Engineer: This site on a bacterial DUF1579 domain-containing protein mixes greasy side chains and prolines with scattered polar and charged groups. How does an antibody Fv cover the former without burying the latter unpaired?

The target is: MALIAPAFASGSAAATASPAPPAEAAKPAARPTQGRPDPVAMMAAQKQAIAPLAFMDGEWRGTASTTLPDGSKHVLTQTERVGSFLDGSVKVIEGRGYEADGRVGFNALGIVYFDNARKALRFQAHAMGNSGEYSFKQTADGFVWEIPAGPMTIRYTATIKGGEWHEVGDRVIPGAPDVRFFEMNLKRIGDSSWPAADAVAQE

The starting Fv is: VH: QVQLVQSGAEVKKPGASVKVSCKASGYNFLSYTSVWVRQAPGQGLEWMGDLTLYNGRTFYSENFKGRVTMTRDTSTSTVYMELSSLRSEDTAVYYCARFDFLKRIIDHWGQGTLVTVSS VL: DIQMTQSPSSLSASVGDRVTITCQASQDIGVYLSWYQQKPGKAPKLLIYYAKFLADGVPSRFSGSGSGQDYTLTISSLQPEDFATYYCLQTQITPYTFGQGTKLEIK

Analyst: The structures and binding outcomes here all come from computation, not measurement. H: and L: mark the antibody's heavy and light chains, each numbered sequentially, and unprefixed residues are the target's. Each trial is compared with the template, the best design so far.

Engineer: Is L:Ile93→Val, in CDR-L3, worth synthesizing for tighter binding?

Analyst: No, it is predicted to bind far worse. L:Ile93 rests against Asp70, whereas the valine variant has no reliable docked arrangement. Losing one methylene hardly explains so large a drop.

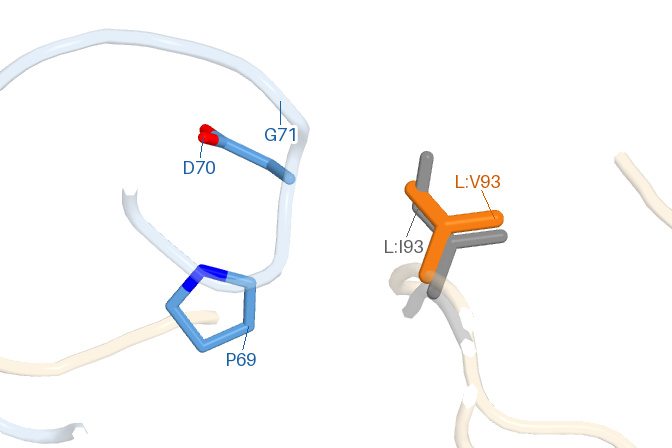
L:Ile93→Val near Pro69, Asp70 and Gly71, with the old side chain gray, the new one orange and the target blue. Each close-up shows one of several predicted models, with close polar atoms joined by dashes; only those that persist from model to model count as bonds in the text.

Engineer: True or false: H:Asn28→Leu + L:Tyr32→Phe, in CDR-H1 and CDR-L1, weakens binding.

Analyst: False; predicted binding improves, and this becomes the template. H:Leu28 touches Asn130 but gives up the asparagine's hydrogen bonds to it and the Gly129 backbone. The L:32 ring, now without its hydroxyl, moves from Ile173 to Arg171 and Val179. H:Phe101 gains a backbone hydrogen bond to Arg171, while L:Val31 leaves Ala176. This trial cannot divide the credit between the substitutions.

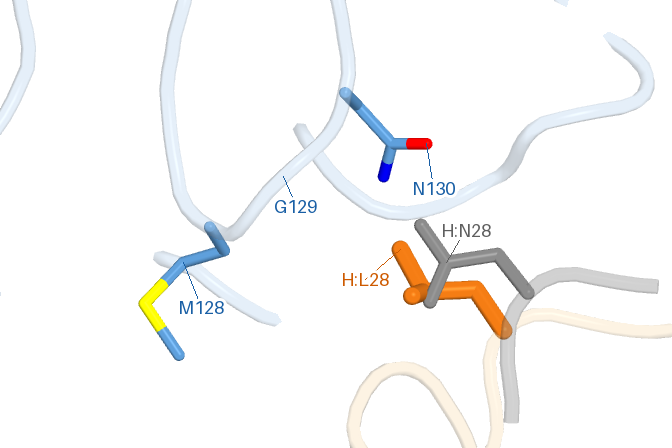
H:Asn28→Leu beside Met128, Gly129 and Asn130.

Engineer: How does H:Tyr54→Met, in CDR-H2, fare?

Analyst: About equally in the prediction, so the template stays. Tyrosine touches Ala5 and Met128, methionine only Met128. A flexible nonpolar chain apparently serves as well as a ring.

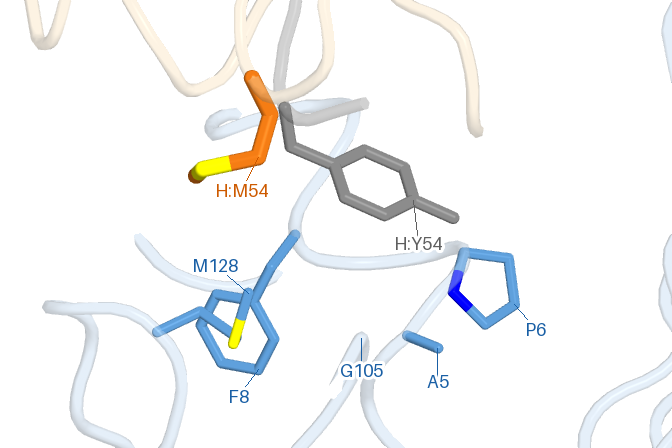
H:Tyr54→Met with Ala5, Pro6 and Met128.

Engineer: Is H:Leu102→Asp, in CDR-H3, worth making?

Analyst: No, modelled binding is far worse. Leucine nestles against Pro6, Ala7 and Ile154, its backbone hydrogen-bonded to Arg171. With aspartate, the complex has no dependable placement. Stripping water from a carboxylate in such nonpolar surroundings is probably too costly.

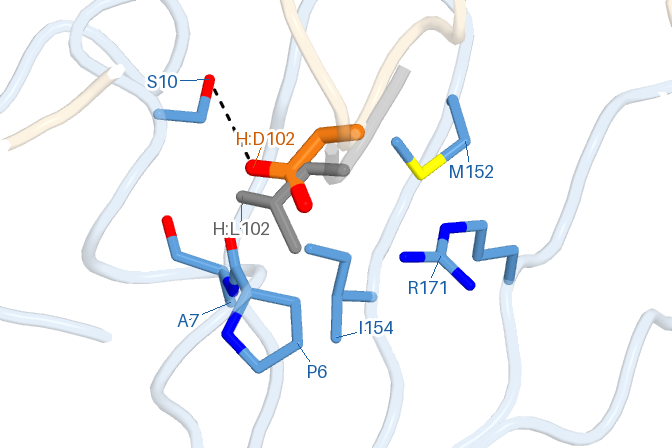
H:Leu102→Asp among Pro6, Ala7, Ile154 and Arg171.

Engineer: True or false: L:Thr94→Asn, in CDR-L3, weakens binding.

Analyst: True, and the predicted loss is large. Both residues touch Pro69 and hydrogen-bond to it backbone to backbone. Asparagine even adds Asp70, and H:Phe101 reaches Pro69, so the contacts don't explain it. Threonine's branched shape may suit this loop better.

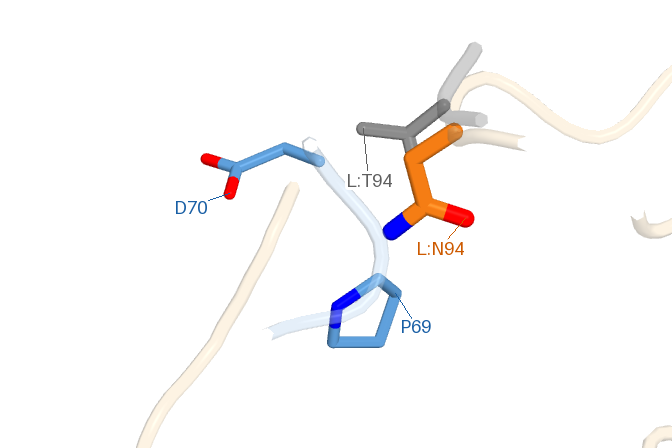
L:Thr94→Asn beside Pro69 and Asp70.

Engineer: How does H:Leu102→Ile compare?

Analyst: Its computed binding is about equal, and leucine stays. Isoleucine keeps Ala7, Ile154 and the backbone bond to Arg171 but misses Pro6. Similar size and greasiness seem to suffice.

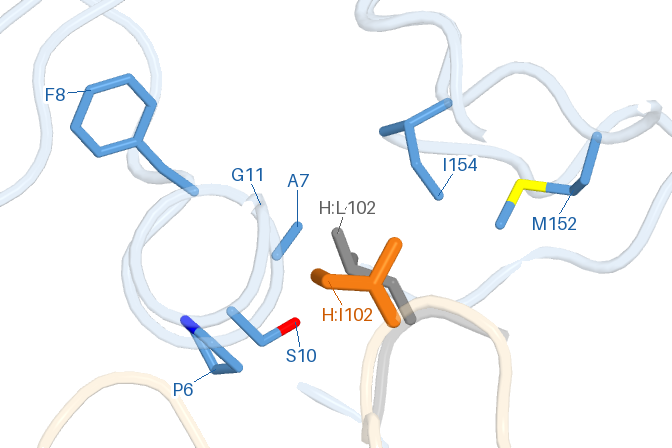
H:Leu102→Ile near Pro6, Ala7 and Ile154.

Engineer: Would H:Leu102→Phe be worth synthesizing?

Analyst: Likely yes; it is predicted to bind better and becomes the template. The ring keeps leucine's contacts and extends to Ala9, Ser10 and Phe181. H:Phe101 also meets Thr66, and L:Val31 meets Ile173 and Ala176. Taken with aspartate and isoleucine, this suggests a hydrophobic pocket with more room than leucine fills.

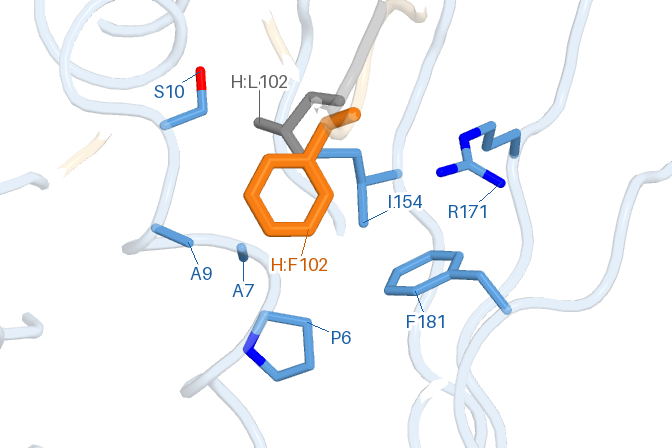
H:Leu102→Phe with Pro6, Ala7, Ala9, Ser10, Ile154 and Phe181.

Engineer: True or false: H:Arg104→Lys, also in CDR-H3, weakens binding.

Analyst: False; modelled binding improves, and lysine joins the template. Either residue lies against Arg171, positive charge beside positive charge, so the contacts show no cause. Perhaps lysine's smaller head group is easier to accommodate.

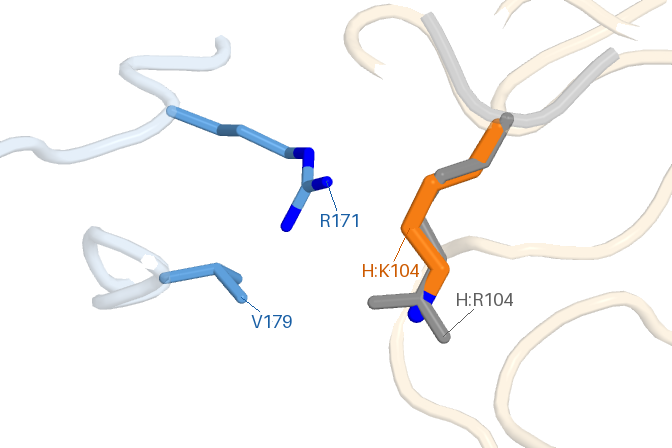
H:Arg104→Lys near Arg171 and Val179.

Engineer: How does H:Leu53→Gly, in CDR-H2, do?

Analyst: About the same by prediction, so it isn't kept. Neither residue makes lasting contact with the target, which probably explains why the side chain is dispensable.

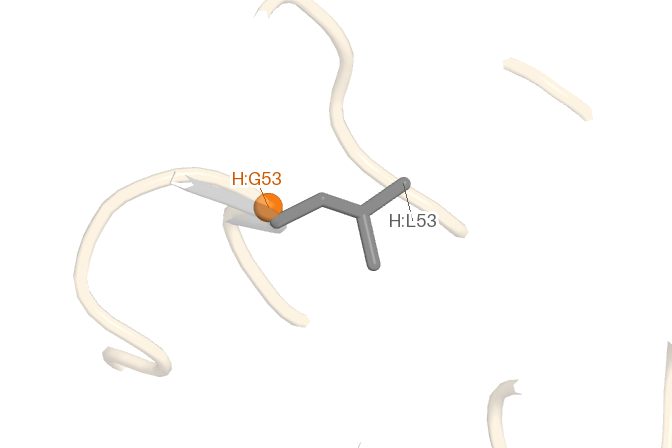
H:Leu53→Gly, with no target residue close enough to draw.

Engineer: Is H:Phe101→Glu, in CDR-H3, one to make?

Analyst: No, it is expected to bind worse. The backbone bond to Arg171 survives, but the ring's packing against Pro6 and Thr66 disappears. Glutamate forms no salt bridge with Arg171, so it seems to surrender nonpolar contact for nothing.

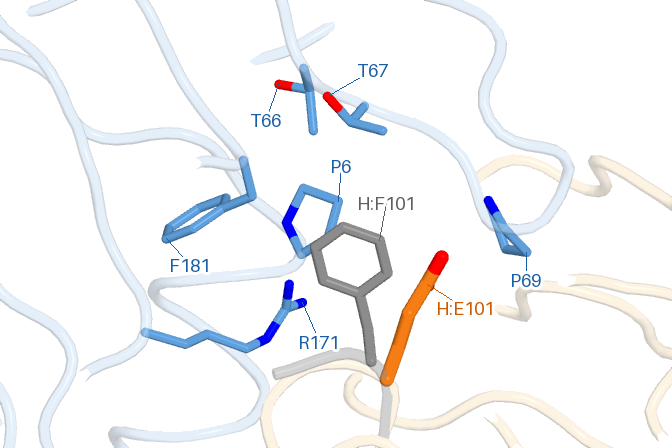
H:Phe101→Glu among Pro6, Thr66, Pro69 and Arg171.

Engineer: True or false: H:Tyr54→Met weakens the present template.

Analyst: False; predicted binding is again comparable, and tyrosine stays. Both side chains now touch only Met128, a contact that apparently needs neither ring nor hydroxyl.

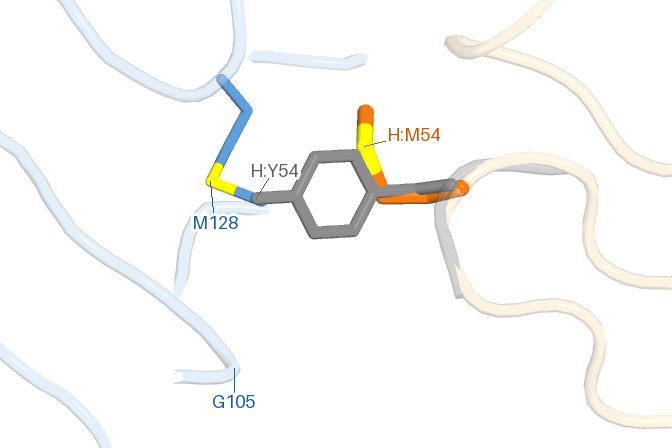
H:Tyr54→Met beside Gly105 and Met128.

Engineer: How does the reversion H:Leu28→Asn fare?

Analyst: About equally in the model, so leucine remains. Leucine only grazes Asn130, asparagine hydrogen-bonds to it, and L:Phe53 gains Pro174. This suggests that L:Tyr32→Phe supplied the earlier paired gain, though the template has changed since.

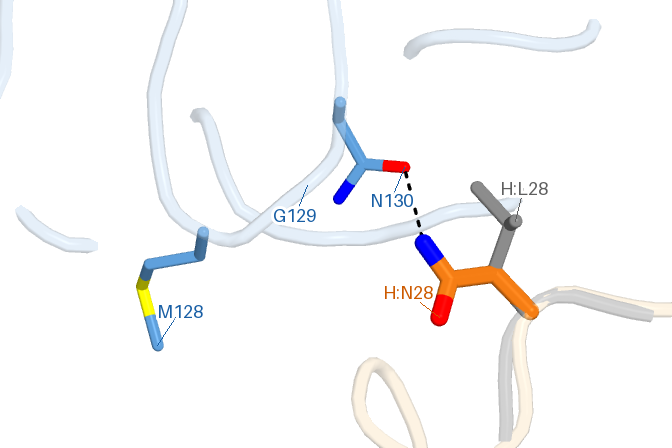
H:Leu28→Asn near Met128, Gly129 and Asn130.

Engineer: Is H:Ser31→Met, in CDR-H1, worth synthesizing?

Analyst: Probably not; predicted binding looks unchanged. Serine touches Ala9 and hydrogen-bonds to Asn130 and, backbone to backbone, to Ser10. Methionine keeps Ala9 and trades those bonds for contact with Met128, seemingly an even exchange.

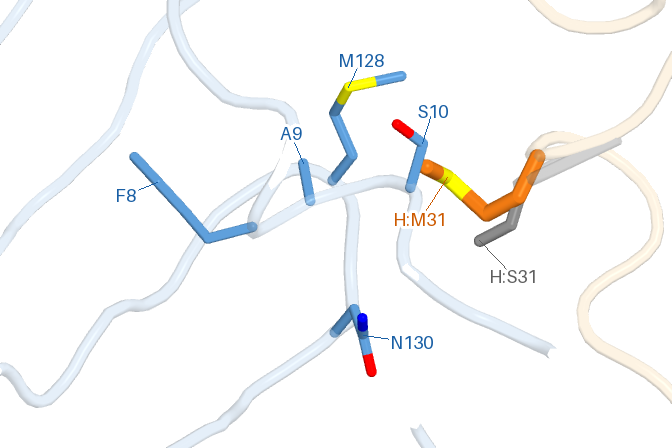
H:Ser31→Met with Ala9, Ser10, Met128 and Asn130.

Engineer: True or false: H:Phe59→Tyr, in CDR-H2, weakens binding.

Analyst: False; computed binding holds level, and the template stands. Both rings lie against Leu68, Pro69 and Asp70, and the hydroxyl finds no new partner on the target.

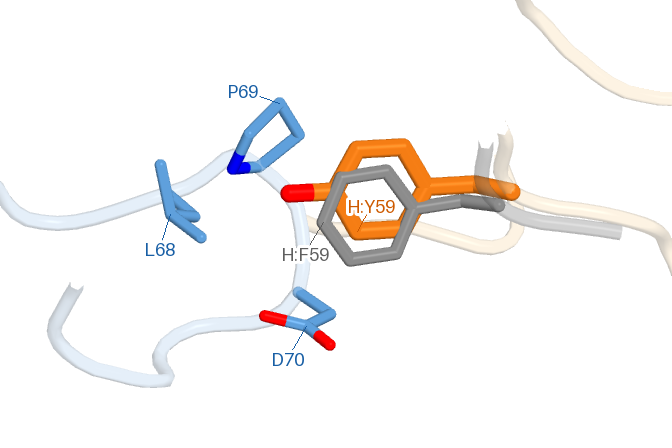
H:Phe59→Tyr beside Leu68, Pro69 and Asp70.

Engineer: How does L:Ile93→Val fare on this template?

Analyst: About equally in the prediction, and isoleucine stays. Valine keeps the Asp70 contact, and L:Phe53 picks up Pro174. Its earlier collapse therefore depended on the background. Perhaps the interface is now anchored well enough to absorb a small change.

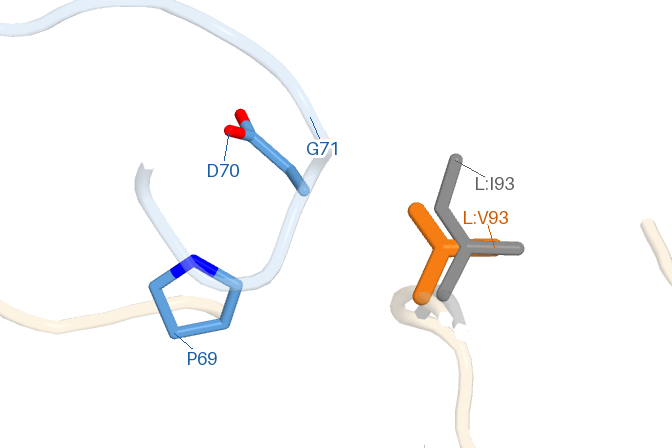
L:Ile93→Val near Pro69, Asp70 and Gly71.

Engineer: Is the framework substitution L:Tyr49→Glu worth making?

Analyst: Probably not; expected binding is about the same. Glutamate touches Pro151 as tyrosine does. H:Phe102 swaps Ala7 for Ile4, and L:Phe53 gains Pro174. This spot may be exposed enough for a carboxylate to stay hydrated.

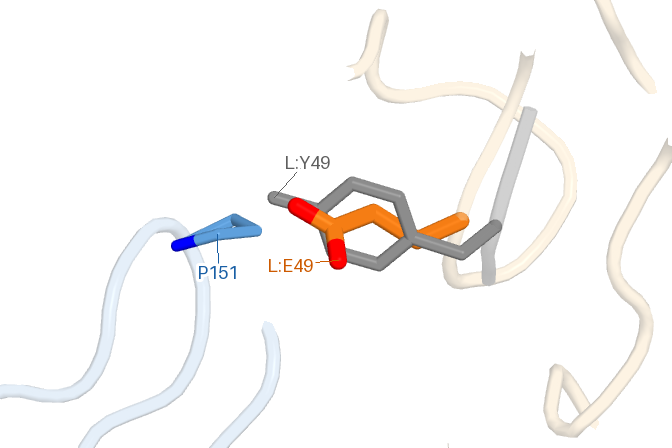
L:Tyr49→Glu beside Pro151.

Engineer: Which design comes out best overall?

Analyst: The one carrying H:Asn28→Leu + L:Tyr32→Phe + H:Leu102→Phe + H:Arg104→Lys. It is predicted to bind far better than the starting Fv, with a confidently modelled interface.

Its sequence is: VH: QVQLVQSGAEVKKPGASVKVSCKASGYLFLSYTSVWVRQAPGQGLEWMGDLTLYNGRTFYSENFKGRVTMTRDTSTSTVYMELSSLRSEDTAVYYCARFDFFKKIIDHWGQGTLVTVSS VL: DIQMTQSPSSLSASVGDRVTITCQASQDIGVFLSWYQQKPGKAPKLLIYYAKFLADGVPSRFSGSGSGQDYTLTISSLQPEDFATYYCLQTQITPYTFGQGTKLEIK

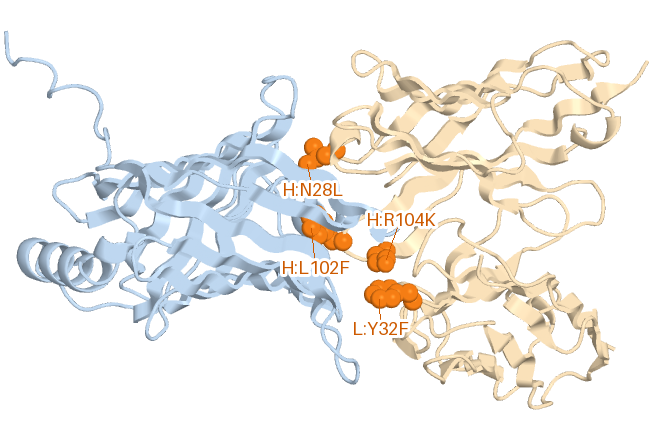
The final complex, with the target pale blue, the binder pale orange and side chains differing from the start as orange spheres.

Engineer: What does this target want from a binder?

Analyst: The predictions favor a hydrophobic CDR-H3 tip: phenylalanine at H:102 against Pro6, Ala7, Ile154 and Phe181, and at H:101 against Pro6 and Thr66, both bonding to Arg171 through their backbones. Beside Arg171 they prefer lysine to arginine at H:104 and, less certainly, phenylalanine to tyrosine at L:32. Around Pro69 they favor threonine at L:94 and accept either phenylalanine or tyrosine at H:59, while isoleucine is the safer choice at L:93.

H:Arg57 against Leu68 and His74, and L:Tyr50 against Pro151, Met152 and Ile173, also contribute contacts but are untested. H:28, H:31, H:53, H:54 and L:49 tolerate the alternatives tried. The predictions argue against acidic side chains at H:101 and H:102, despite the nearby arginine, and against asparagine at L:94.